# Mutating a helical minibinder against GltR

The target is GltR, a helix-turn-helix transcriptional regulator from Enterobacterales. Its site combines a hydrophobic surface, formed by helices and strands, with a rim of loops and charged side chains.

Target sequence: MPAAKRPIFNLELDLLRTFIAVVDGATFAAAAESVCRTQSAVSQQMQRLESLIGKELFVRQGRNKALTDSGTQLLSYARRILRLNDEACLSLVYEEIDGVLKIGSPDDTANTILPDLLARFSGAYPNLIMDIIVKRSPFLMSMLEDNELDLAISTEEHVGYPKIVLRVSLRYGIAGSILPLI

Starting binder: SIPEMSLNQLKNALERRTALWKKLIENGIDSEEVINEYNRLQRLLIWVNFIIKYLKEKYVKERLEKAKEEKDLSGQEIEEKYKEYSKQFDEQIS

In silico complex, binder last:
Amino acid sequence: MPAAKRPIFNLELDLLRTFIAVVDGATFAAAAESVCRTQSAVSQQMQRLESLIGKELFVRQGRNKALTDSGTQLLSYARRILRLNDEACLSLVYEEIDGVLKIGSPDDTANTILPDLLARFSGAYPNLIMDIIVKRSPFLMSMLEDNELDLAISTEEHVGYPKIVLRVSLRYGIAGSILPLI
Amino acid sequence: SIPEMSLNQLKNALERRTALWKKLIENGIDSEEVINEYNRLQRLLIWVNFIIKYLKEKYVKERLEKAKEEKDLSGQEIEEKYKEYSKQFDEQIS
């Protein structure tokens, strides 16, 4: 592959967002709804993305598609690129983002992970006030349900390993995610 | 119990909900309550993105430091391991 001779080209952010939606969604229909496109438009965007990169990003496995090695690598870059784009937009265009974010944490998490995280966040976003509420988990869950917290972060043991759990208040429910702790 | 999703799925769900509320405002549904919810979702998304960044940097740094303690690594090997550990983190949250 003559990698040294090609100029750097632009990957359109909309293509990357559609790519992530396809990977994260259960179906092309879910991805199309997520980006407000038809299924055929999403398929054309993925074919265009593959043509632009010069590599297949998906292989068919029965009725489903799986990522190739190139697809997995692109996914990592696409998430990073979009994160930086969103950070730039929030930092520069919405630099006056202010107000209060109400964050709940149990005592153990508040004494381990949270101090360093808050110090770095305050440096990056000095106009956003973090209102920290330290309570036991049942109280935090109640507060999330009652819209008294925006987010809860905790450490839970999972199969002998500590894990970070994020729970966010959505207007009509709570969504959560679990991460391995380092 | 609360449905579990990957961290990137959580982030994408927040992005979709933020976009929905933005569309409401663009279509003239812009009461104080709607605007406040949109702004709240934006603040939440900022925090979630920052947590992801923080955790990734911590994950990669700790693994790279452990690898350096086990043997001497060239600058090229360090860069290769950085990319490897970054990929591992991204896969875990995808």

All structures and outcomes here are computed predictions, untested by experiment. Each candidate mutates the template, meaning the best binder so far, and is compared with it.

## Glu15→Asp

Binder Glu15, in helix 1, has no persistent target contact. Shortening it to aspartate leaves the modelled interface about level. Asp15 also finds no partner, which probably explains the indifference. The starting binder remains the template.

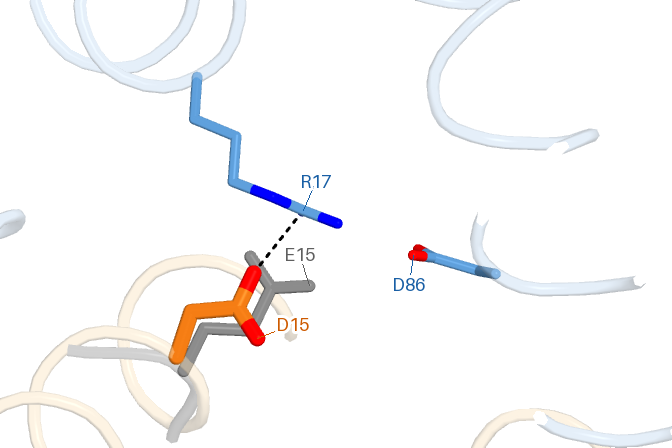
Glu15→Asp with target Arg17 and Asp86, showing the old side chain in gray, the new in orange and target residues in blue. In every panel, a dashed line is a polar contact in that particular model; the discussion ignores those that don't recur across predictions.

## Arg43→Met/Ile51→Met

In binder helix 2, Arg43 hydrogen-bonds to the backbone of target Asp98 and Val100 and rests against Gly99 and Leu128. Binder Ile51 touches target Leu117 and Leu166. The pair brings a predicted gain and becomes the template.

Met43 gives up the hydrogen bonds and lies against target Gly99, Val100 and Leu128, while Met51 exchanges target Leu117 for Ile153. Flexible, uncharged side chains may fit this largely nonpolar surface better, though neither mutation can be credited alone.

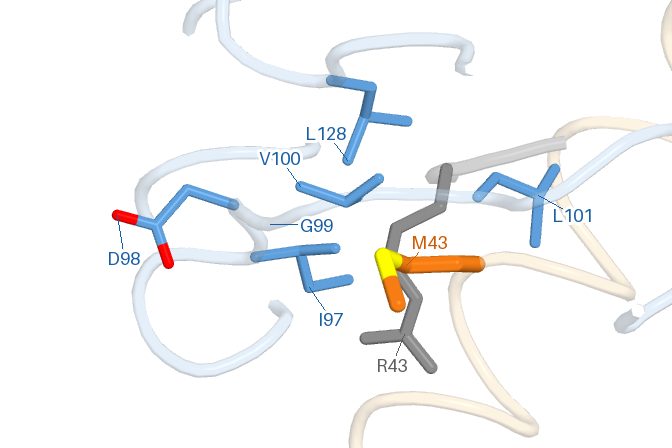
Arg43→Met with target Asp98, Gly99, Val100 and Leu128.

## Trp47→Phe

Trp47, in helix 2, nestles among target Leu101, Ile103, Leu114, Leu117, Leu118, Phe121, Met130 and Leu151. With phenylalanine, the prediction hardly moves. The smaller ring keeps target Leu101, Phe121 and Leu151 and adds Ile153, apparently covering enough of the pocket. The template retains Trp47.

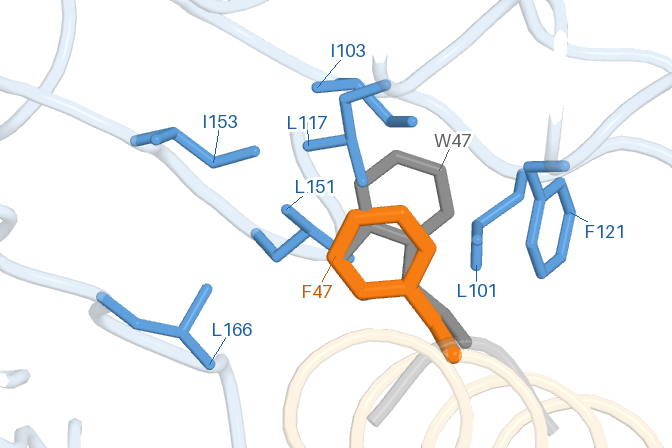
Trp47→Phe among target Leu101, Phe121, Leu151 and Ile153.

## Glu4→Ile/Met5→Gln

In the binder's N-terminal loop, Glu4 touches target Ile178. Met5 touches target Ala175 and forms backbone hydrogen bonds with Gly176 and Ser177. There is no clear predicted gain or loss, so the template stands. Ile4 spreads across target Gly176, Ser177 and Ile178, and Gln5 preserves the hydrogen bonds, which presumably need no particular side chain.

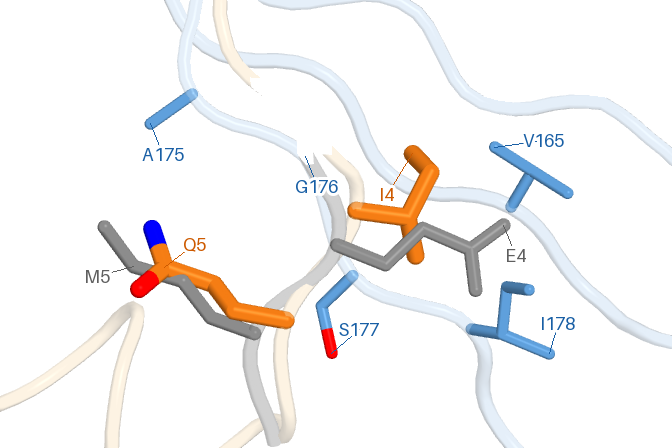
Glu4→Ile/Met5→Gln with target Ala175, Gly176, Ser177 and Ile178.

## Met5→Gln

Binder Met5, beside target Ala175, now changes alone. The modelled interface holds steady, and the mutation is set aside. Gln5 keeps only the backbone hydrogen bond to target Ser177, suggesting that methionine's other contacts contribute little.

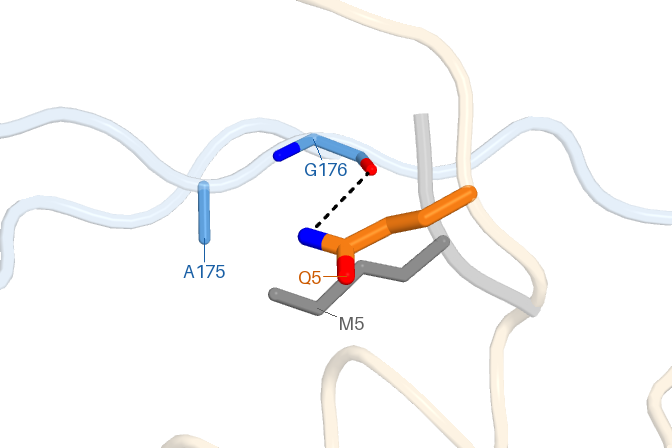
Met5→Gln beside target Ala175 and Gly176.

## Gln42→Phe/Ile51's replacement Met51→Tyr

On helix 2, Gln42 meets target Tyr94 and Ile97, and Met51 meets target Ile153 and Leu166. This candidate is predicted to match the template, which stays. Phe42 reaches target Leu90, Val93 and Ile97, and Tyr51 adds target Leu117. Binder Trp47 meanwhile loses target Leu114 and Leu118, so the changes may offset one another.

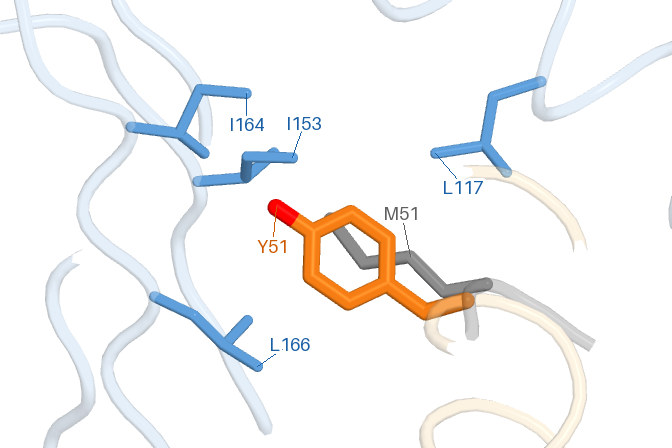
Met51→Tyr with target Leu117, Ile153, Ile164 and Leu166.

## Arg63→Lys

Arg63, farther along helix 2, only grazes target Leu181 and Ile182. The swap is neutral in the model and is not kept. Lys63 has no lasting target contact, consistent with a peripheral position.

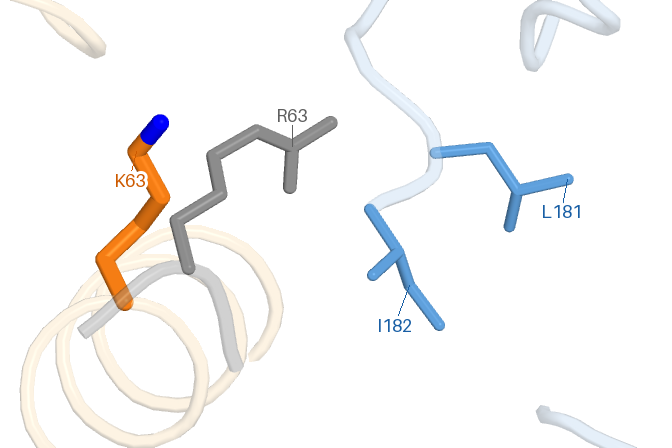
Arg63→Lys with target Leu181 and Ile182.

## Phe50→Lys/Leu55→Met

Phe50, in helix 2, sits against target Leu117, Arg120, Phe121 and Tyr125. Binder Leu55 touches target Leu179 and Ile182. The modelled interface deteriorates sharply, and both mutations are dropped.

Met55 keeps leucine's partners, whereas Lys50 retains only target Phe121 and Tyr125. The likelier cause is replacing an aromatic ring with a positive charge on a hydrophobic patch near target Arg120, although that change is not isolated.

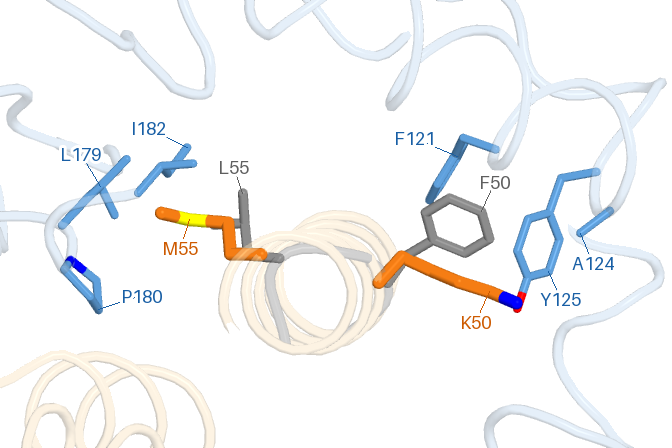
Phe50→Lys/Leu55→Met with target Phe121, Tyr125, Leu179 and Ile182.

## Phe50→Tyr

The same binder ring, lying against target Leu117, Arg120, Phe121 and Tyr125, receives a hydroxyl. The computed result is essentially unchanged. Tyr50 keeps those partners, adds target Ala124 and hydrogen-bonds to the backbone of Arg120. Preserving the ring's packing seems sufficient, with no evident benefit from the extra bond. Phe50 stays.

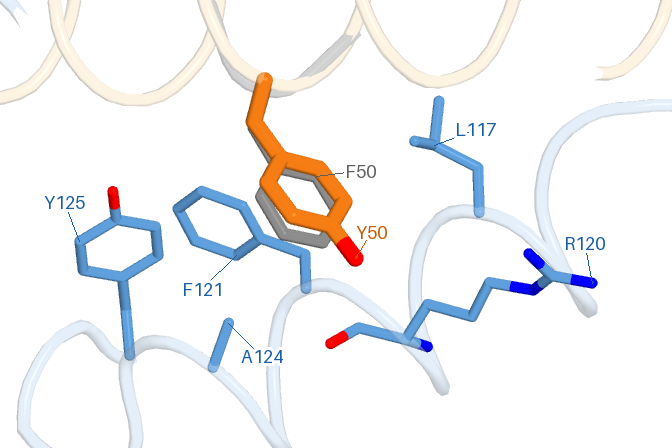
Phe50→Tyr with target Leu117, Arg120, Phe121, Ala124 and Tyr125.

## Tyr38→Lys/Phe50→Trp

Tyr38, in helix 2, has no stable target partner, while Phe50 occupies the patch just described. A predicted loss follows, leaving the template in place.

Lys38 remains out of contact. Trp50 gains target Ala124 but loses Leu117 and Tyr125, so the larger ring may fit poorly. Contact with target Leu117 is also absent with lysine and preserved with tyrosine. An indirect effect of Lys38 cannot be excluded.

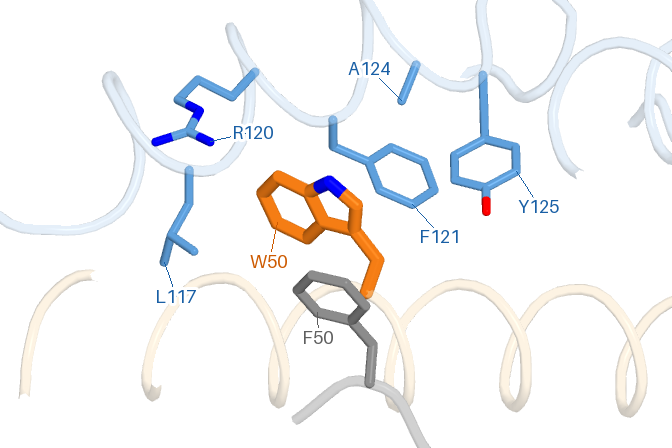
Phe50→Trp with target Leu117, Arg120, Phe121, Ala124 and Tyr125.

## Val48→Trp/Gly75→Asp

Val48, in helix 2, brushes target Leu166, and Gly75, in binder helix 3, makes no consistent contact. The modelled interface deteriorates, so neither mutation carries forward.

Trp48 presses against target Leu166 and Val168, while Asp75 finds no partner. Binder Met5 and Leu10 lose target Ala175 and Ser177, respectively. The bulky ring may crowd its neighbours, but its effect cannot be separated from that of Asp75.

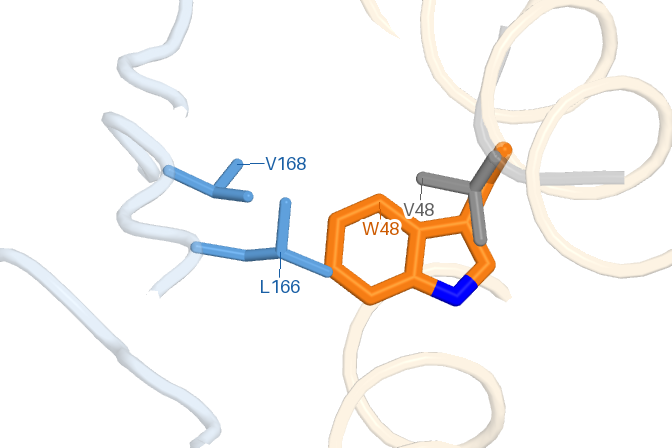
Val48→Trp beside target Leu166 and Val168.

## Ile46→Thr

Ile46, in helix 2, contacts target Ile97, Phe121, Tyr125 and Leu128. Threonine makes little predicted difference and is not adopted. The binder shifts, and Thr46 keeps target Phe121 and Tyr125, which may be all this position needs.

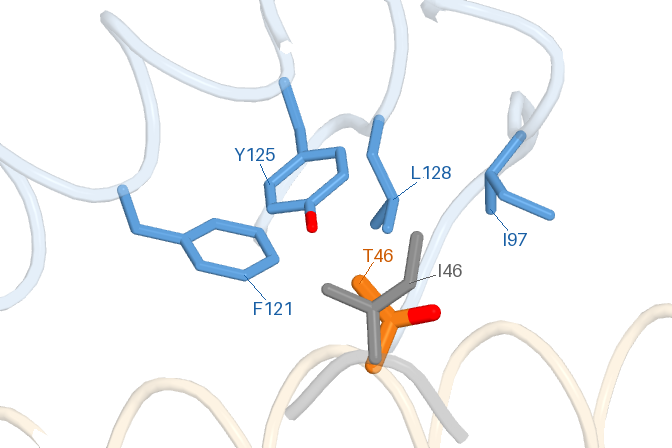
Ile46→Thr with target Ile97, Phe121, Tyr125 and Leu128.

## Leu10→Ala

Leu10, in helix 1, leans on target Leu166, Val168, Ala175 and Ser177. The modelled interface improves, and this candidate becomes the template.

Ala10 touches only target Leu166, and the binder settles into a different pose. Binder Ile2 leaves target Met141 and Ile174 for Leu144 and a backbone hydrogen bond to Arg167. Removing bulk plausibly lets the N-terminal loop seat better, even though binder Glu4 approaches the like-charged target Glu156.

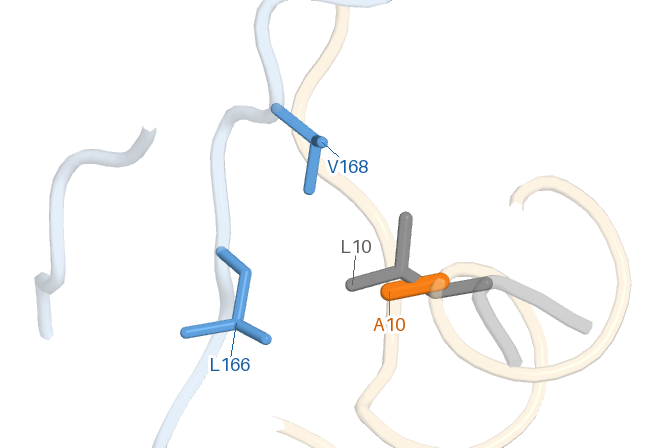
Leu10→Ala beside target Leu166 and Val168.

## Val34→Ala/Ile46→Val

On helix 2, Val34 touches target Leu181, and Ile46 touches target Ile97, Phe121, Tyr125 and Leu128. Trimming both yields neither a predicted gain nor a loss, and the template holds. Ala34 loses its contact, apparently a dispensable one. Val46 keeps target Phe121 and Tyr125, as threonine does.

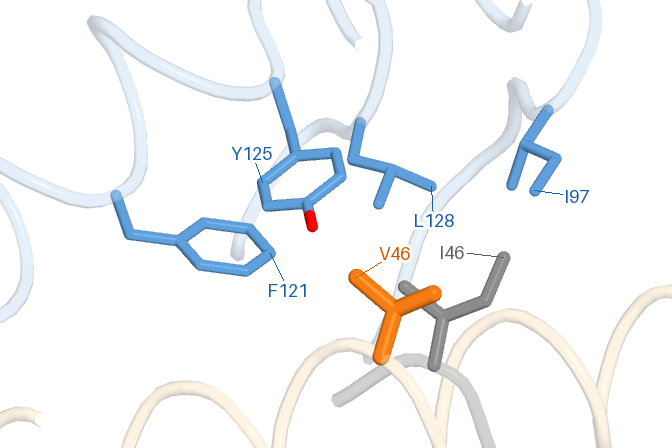
Ile46→Val with target Ile97, Phe121, Tyr125 and Leu128.

## Lys83→Ile

Lys83, in helix 3, hydrogen-bonds to the backbone of target Val23 and touches Asp24. The modelled interface is comparable, and lysine stays. Ile83 loses those contacts, while binder Lys53 gains a salt bridge to target Glu87. The lost contacts may be minor or compensated.

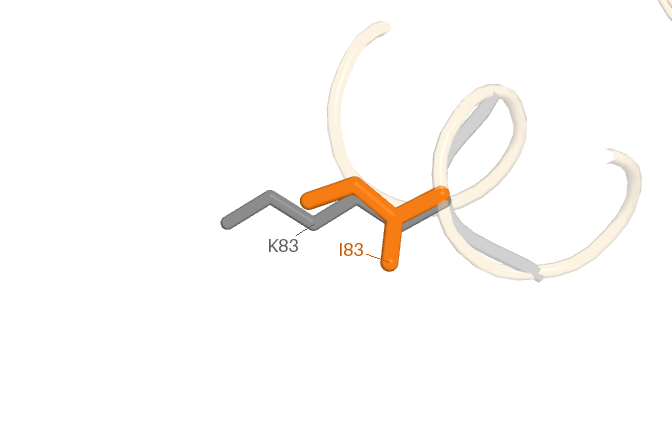
Lys83→Ile, with no target residue near enough to draw.

## What the predictions favor

The best design carries Leu10→Ala/Arg43→Met/Ile51→Met. It shows a large predicted gain over the start, and its interface is modelled with confidence.

Final binder: SIPEMSLNQAKNALERRTALWKKLIENGIDSEEVINEYNRLQMLLIWVNFMIKYLKEKYVKERLEKAKEEKDLSGQEIEEKYKEYSKQFDEQIS

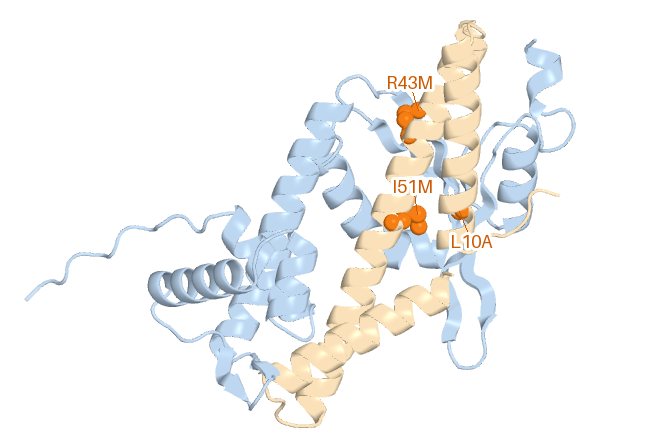
The final complex, with the target pale blue, the binder pale orange and side chains differing from the start as orange spheres.

The predictions favor a hydrophobic face on binder helix 2. Position 47 suits tryptophan or phenylalanine in the pocket by target Phe121. Position 50 suits phenylalanine or tyrosine, spanning target Leu117 and Tyr125. Methionines at 43 and 51 are favored together, while position 46 tolerates smaller branched side chains.

At the rim, binder Arg40 forms a salt bridge with target Asp150, and binder Tyr54 hydrogen-bonds to target Asp116, though neither is varied. Alanine is preferred to leucine at binder position 10, with the N-terminal loop lying along target Leu166 and Arg167.

The predictions caution against lysine or tryptophan at 50 and tryptophan at 48, each seen only alongside another mutation. Extra contacts alone do not reliably bring a predicted gain.